Side-chain changes in a nanobody against an HTH HARE-type domain

A tyrosine on one of the target's helices sat in the middle of this site, with a glutamine and a histidine on neighbouring turns and several arginines and lysines around it. The target was an HTH HARE-type domain-containing protein from a Lentisphaerota bacterium.

Target sequence: MRCERPLRNLRTGKEFTSKTFIIPPPPKRSLFEVAVEVLRLAKMPMNTREIIEWAIELKLWQPTGTKTPEQTLYGAIHRENKTKEQPRIVRSDLKGKFIYAGE

Starting nanobody: QVQLQESGGGLVQAGGSLRLSCVASGRTISNDYMVWFRQAPGKERKFVAAIFDGETDYAESVKGRFTISRDNAKNTVHLQMNSLKPEDTAVYYCHSEDMFDGDEYWGKGTQVTVSS

Predicted starting complex, target first:
Amino acid sequence: MRCERPLRNLRTGKEFTSKTFIIPPPPKRSLFEVAVEVLRLAKMPMNTREIIEWAIELKLWQPTGTKTPEQTLYGAIHRENKTKEQPRIVRSDLKGKFIYAGE
Amino acid sequence: QVQLQESGGGLVQAGGSLRLSCVASGRTISNDYMVWFRQAPGKERKFVAAIFDGETDYAESVKGRFTISRDNAKNTVHLQMNSLKPEDTAVYYCHSEDMFDGDEYWGKGTQVTVSS
């Protein structure tokens, strides 16, 4: 039974700060966008803990300290499903696991 | 044994208020995706409100009137229902979902009846 949906995408952008003319590093991807990539690459169902472990292993994401990224990602997935007509991450047939649903 | 126990239902006049509680035992629900559903006779269960990681969500029909909250010290989730309408009449169910293994738990429900 699917009774809840993510409320909104988590998005982070990186903008140039004033007084810097060094080529900036590429914009950081949100944890949600990293999860989309991990699931696309893995082509298998994963829960949020597994997604985070793969993201770190693949060097796509690094923990920044005080938050529990598994909770953050879980909430973002629910928001995506609630707010998007075509969510990119959906529940799989395996309880507690998610899959990539994009094209 | 995991149990969710709802309480606080009853009969109330339109415009009144009720506060529902859902107490969990056998499991710590502080990290669960917690949801209130309701079911009117002959109808399917409908989403009412959810709380997870400090963020809340509400069905449009209850937004501004109902407030979901969590008291982790008491392993409890609440639903404050204000400005009640006869269409709020239903059995209200508490639901939890473990964010890792996907286990779901349901309470037995508490009846809310709003008279006109």

All structures and binding effects here were computed, not measured. Numbering is sequential along each chain and follows no antibody scheme.

In the starting model, the binder's Tyr33 (CDR1), Phe52 (CDR2) and Met99 (CDR3) gathered around that tyrosine, Tyr74. The binder's Glu55, Asp57, Glu97 and Asp103 paired with the target's Arg79, Lys82, Arg91 and Lys95, respectively. Each nanobody mutant was made from the best design so far and compared with it.

1. Y33G with E97R was predicted to bind far more weakly. The binder's Tyr33 had rested against target Tyr74 and His78, while its Glu97 had hydrogen-bonded to Tyr74 and formed a salt bridge with target Arg91. The mutant had no reliable binding position. Removing the ring and putting a positive charge near an arginine could both have contributed.

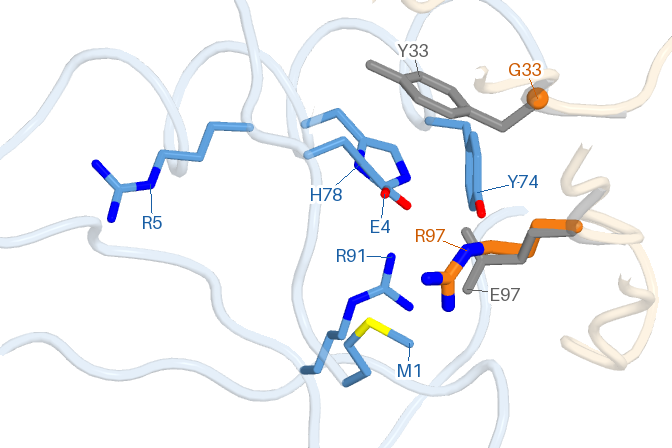
E97R and Y33G laid onto the earlier pose near target Tyr74, His78 and Arg91, with old side chains gray, new ones orange and target residues blue. Only one of the repeated predictions is pictured each time, with dashes for its possible hydrogen bonds; only those that persist from model to model count as bonds in the text.

2. D98L left computed binding about the same and was not kept. Aspartate and leucine at this CDR3 position both only grazed target Tyr74, so the added hydrophobic surface probably had little to cover.

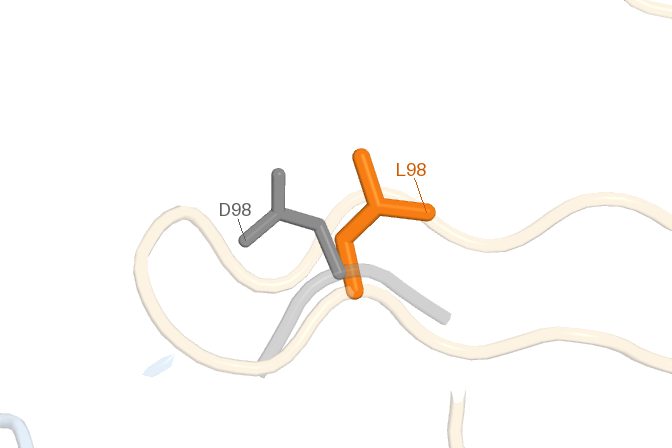
D98L, with no target residue close enough to draw.

3. T56Q made no appreciable difference to predicted binding and was also set aside. Although this CDR2 position lay between two salt-bridging binder residues, neither threonine nor glutamine kept up any contact with the target.

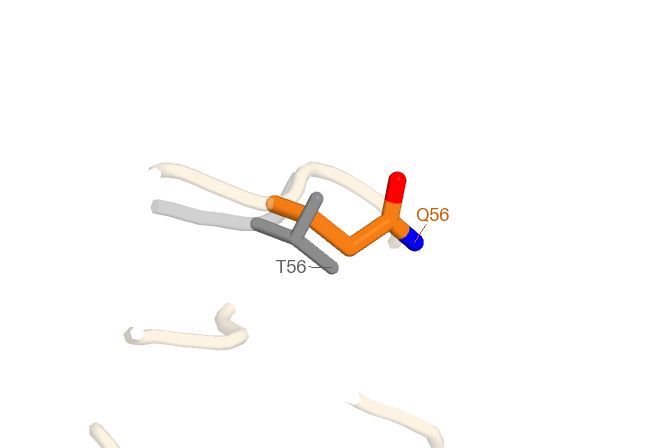
T56Q, with no target residue within drawing range.

4. D98E with F100Y was predicted to strengthen binding and became the best design so far. The binder's Glu98 remained at the fringe of target Tyr74. Its Tyr100, like the phenylalanine, lay against target Arg49 and Glu70 and made a backbone hydrogen bond to target Asn47. These unchanged contacts did not explain the gain, and neither change was tested alone.

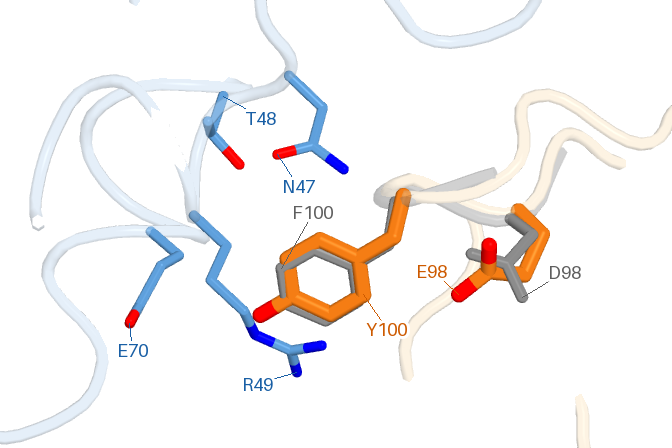
F100Y and D98E with target Asn47, Thr48, Arg49 and Glu70.

5. With E104Y, computed binding went down. Neither residue at this CDR3 position touched the target consistently, so the contacts offered no explanation. Losing a negative charge near a basic surface was one possible cause.

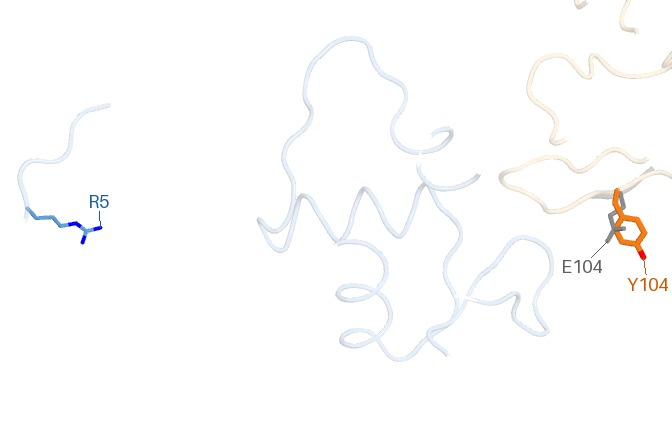
E104Y with target Arg5.

6. M99I was predicted to bind more tightly and was carried forward. Methionine had touched target Glu70, Gln71 and Tyr74, whereas isoleucine kept only the last two. The binder also lost Asp53's packing against Gln71 and a hydrogen bond from Glu97 to target His78. The gain thus came without added contacts, perhaps because the stiffer, beta-branched side chain fitted the helix surface better.

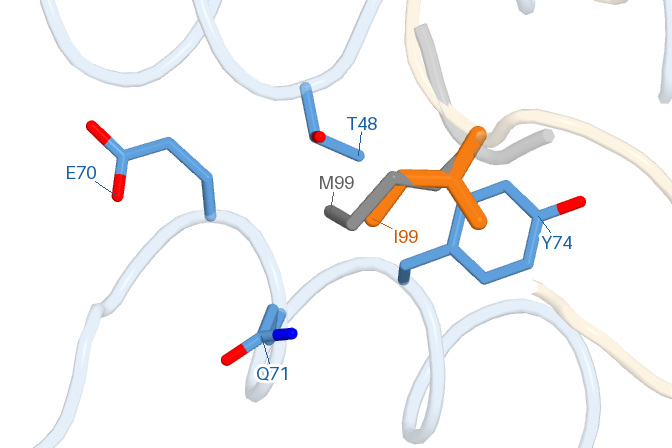
M99I with target Thr48, Glu70, Gln71 and Tyr74.

7. For N31K, Y33R and E97P together, the predicted effect was strongly negative. The binder's Asn31 had hydrogen-bonded to target Gln71, and its Tyr33 and Glu97 had engaged target Tyr74, His78 and Arg91. No dependable pose emerged. The extra positive charge and a proline in CDR3 were both plausible causes.

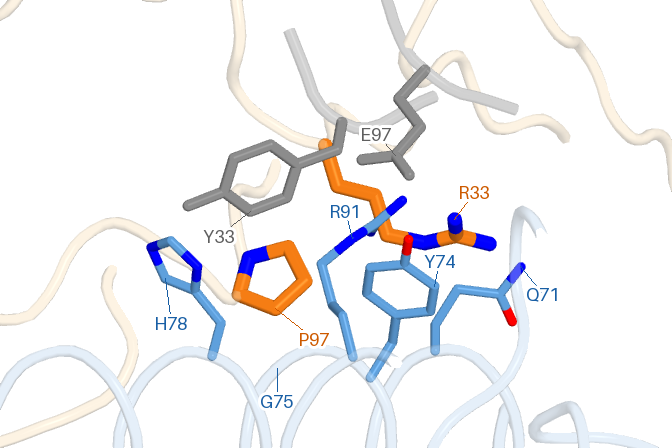
Y33R and E97P with target Gln71, Tyr74, His78 and Arg91.

8. Y100A was predicted to weaken binding greatly. The tyrosine had covered target Arg49 and Glu70. Alanine still touched Glu70 but met Arg49 through a hydrogen bond between backbones, and the nanobody shifted. The binder's Ile99 and Asp101 gained backbone hydrogen bonds to target Thr48 and Asn47, respectively, and Asp101 paired with Arg49, while binder Asp103 lost its salt bridge to target Lys95. The new polar contacts apparently could not make up for the ring.

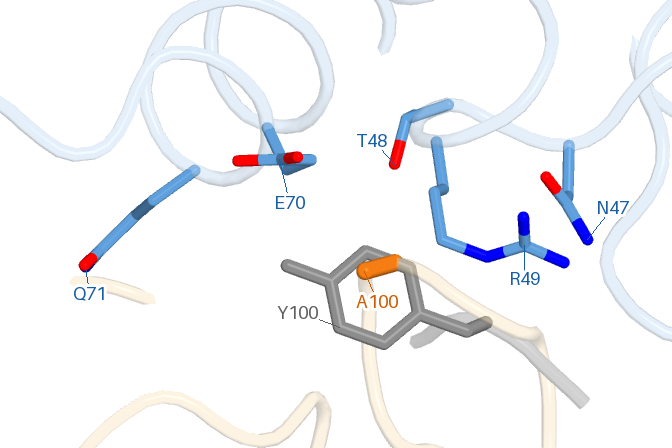
Y100A with target Asn47, Thr48, Arg49 and Glu70.

9. Combining Y33R, E97I and D103S sent computed binding sharply down. This removed the ring lying on target Tyr74 and His78, along with the acids paired with target Arg91 and Lys95, and the nanobody could no longer be placed with confidence. A more positive binder probably suited this basic site poorly, though no single change could be blamed.

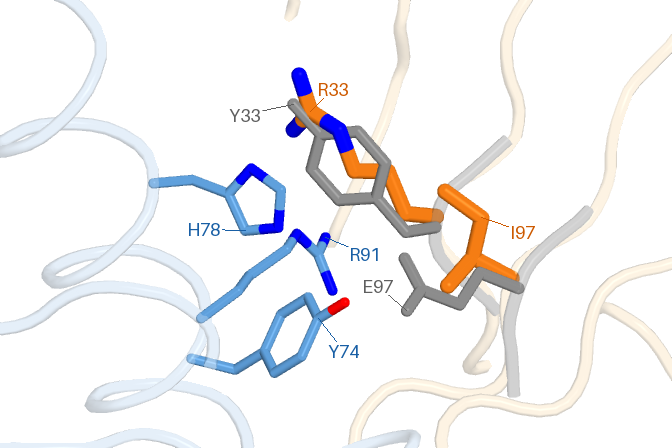
Y33R and E97I laid onto the earlier pose, with target Tyr74, His78 and Arg91.

10. The CDR2 mutant F52L, D53Y and D57T was predicted to bind much more weakly. The binder's Phe52 had lain across target Gln71, Tyr74 and Gly75, its Asp53 had only brushed the target, and its Asp57 had paired with target Lys82. Without a trustworthy pose, reduced packing, added bulk and the missing salt bridge could not be told apart as causes.

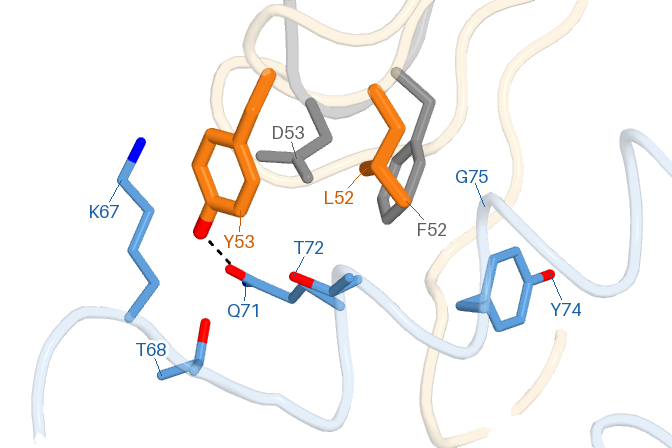
F52L and D53Y with target Lys67, Gln71, Thr72, Tyr74 and Gly75.

11. Computed binding fell steeply with Y33F, E55R and Y100N. Phenylalanine preserved the ring at binder position 33, but arginine reversed the charge that had paired with target Arg79, and asparagine removed the ring beside target Arg49 and Glu70. The pose was uncertain. Mutant 8 suggested that the loss of that ring was part of the trouble.

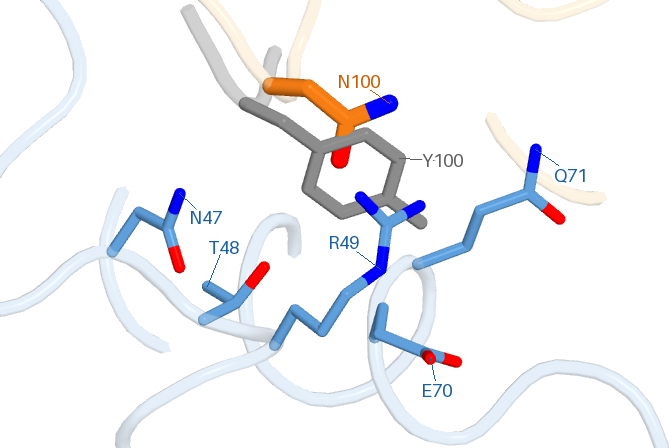
Y100N with target Asn47, Arg49 and Glu70.

12. F52R, D57G and G102V had a large negative predicted effect. A charged side chain replaced the ring against the target helix, and the acid facing target Lys82 disappeared. Valine also added bulk where binder Gly102 had skimmed target Lys95 and Gly96. Any of these might have hurt, and no convincing pose was found to distinguish them.

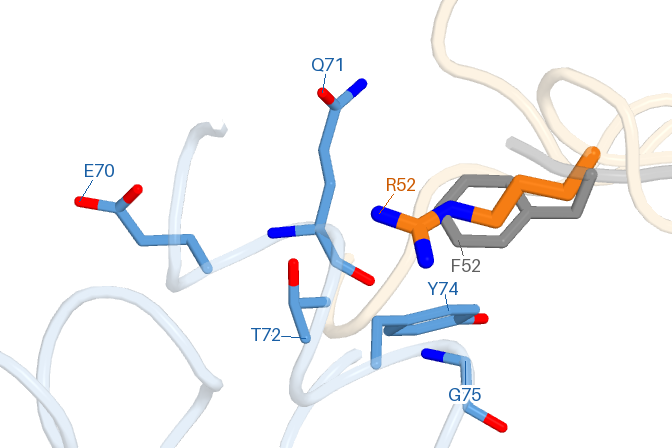
F52R laid onto the earlier pose, with target Gln71, Tyr74 and Gly75.

13. F52L alone was predicted to weaken binding. Leucine kept contact with target Gln71 and Tyr74 but lost Gly75. The binder's framework Phe47 now met target Lys82, and its Asp53 engaged target Thr68 and Gln71. However, binder Asn31 lost its hydrogen bond to Gln71 and binder Glu55 its salt bridge to target Arg79, so the cost may have come partly from disturbing the neighbours.

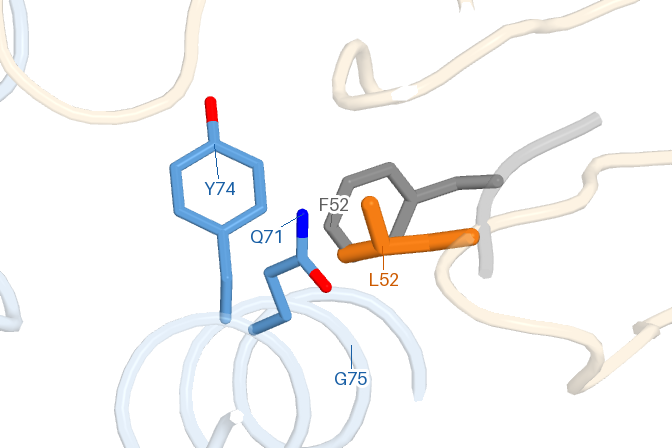
F52L with target Gln71, Tyr74 and Gly75.

14. With N31T, F52I and D53G, computed binding went up, and all three changes were kept. The binder's Thr31 gave up the hydrogen bond to target Gln71 and, like Gly53, only grazed it. Ile52 packed against target Gln71 and Tyr74 without Gly75, as leucine had, but this time the salt bridge to target Arg79 survived. Binder Glu97 gained packing on Tyr74 and a hydrogen bond to target His78, and binder Phe47 reached target Lys82. The loops may have settled better together, but the credit could not be divided.

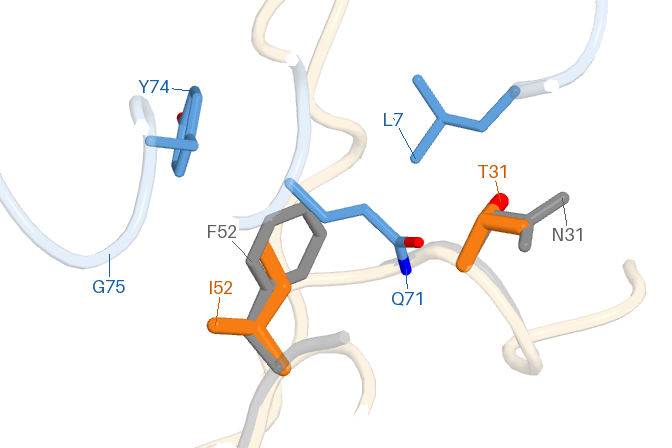
F52I and N31T, with the old binder laid onto the new pose, beside target Gln71, Tyr74 and Gly75.

15. Y33N was predicted to bind more weakly. Tyrosine had spanned target Tyr74 and His78 and by now also hydrogen-bonded to target Lys82. Asparagine engaged only Tyr74, through packing and a hydrogen bond. Among other rearrangements, binder Ile52 traded target Gln71 for His78, and binder Glu97 lost its hydrogen bond to Tyr74. The small amide seemed unable to match the ring's reach.

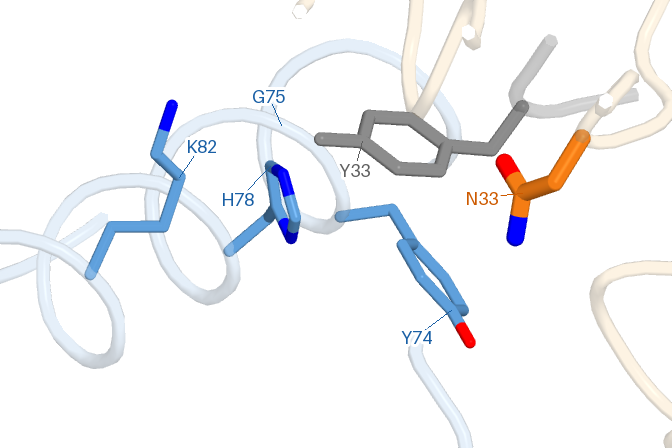
Y33N with target Tyr74, Gly75, His78 and Lys82.

16. The predicted effect of Y100P was negative. Proline lay against target Asn47 and Arg49 but lost the tyrosine's hydrogen bonds to both, as well as its contact with target Glu70. Proline has no backbone NH, hydroxyl or aromatic ring, which probably accounted for those losses.

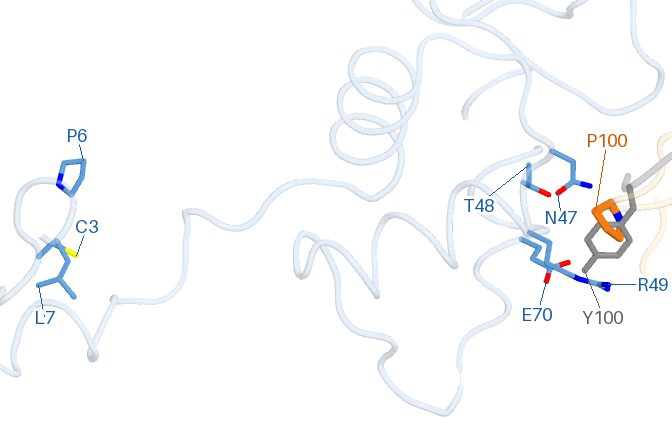
Y100P with target Asn47, Thr48, Arg49 and Glu70.

17. S30A was essentially neutral for predicted binding and was not kept. Both residues at this CDR1 position made only glancing contact with target Gln71, suggesting that the serine hydroxyl contributed little.

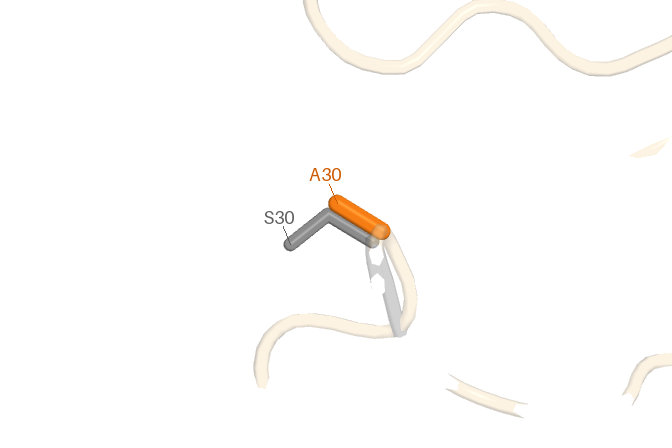
S30A, with no target residue near enough to show.

The best design overall was mutant 14, which carried N31T, F52I, D53G, D98E, M99I and F100Y. It had a confidently modelled interface and was predicted to bind far more tightly than the starting nanobody.

Final sequence: QVQLQESGGGLVQAGGSLRLSCVASGRTISTDYMVWFRQAPGKERKFVAAIIGGETDYAESVKGRFTISRDNAKNTVHLQMNSLKPEDTAVYYCHSEEIYDGDEYWGKGTQVTVSS

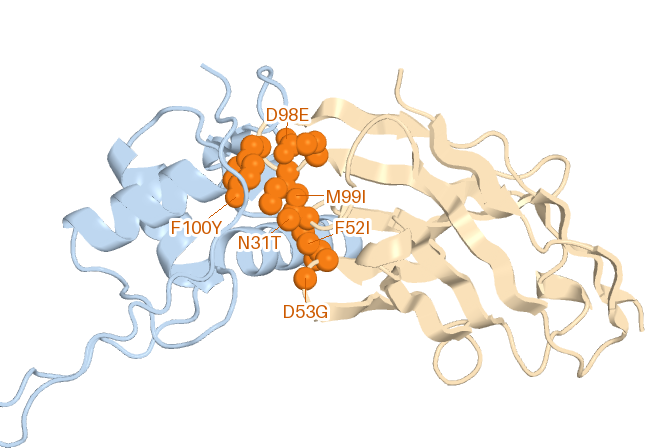
The final complex, with the target pale blue, the binder pale orange and side chains that differ from the start as orange spheres.

The predictions favored a binder that enclosed target Tyr74 with a tyrosine at position 33 and hydrophobic side chains at 52 and 99. Isoleucine helped on its own at 99, but at 52 it was tested only alongside Thr31 and Gly53. Binder position 100 did best with an aromatic ring against target Arg49 and Glu70 and a backbone able to hydrogen-bond to target Asn47.

Around that core, the favored designs kept the binder's Glu55, Asp57, Glu97 and Asp103 opposite the target's arginines and lysines, although these acids were only ever replaced in combination with other changes. The predictions argued against shrinking binder Tyr33 or Tyr100, putting leucine at 52, replacing Glu104 with tyrosine, or using combinations that stripped acids from the binding face. The single changes tried at binder positions 30, 56 and 98 made little difference.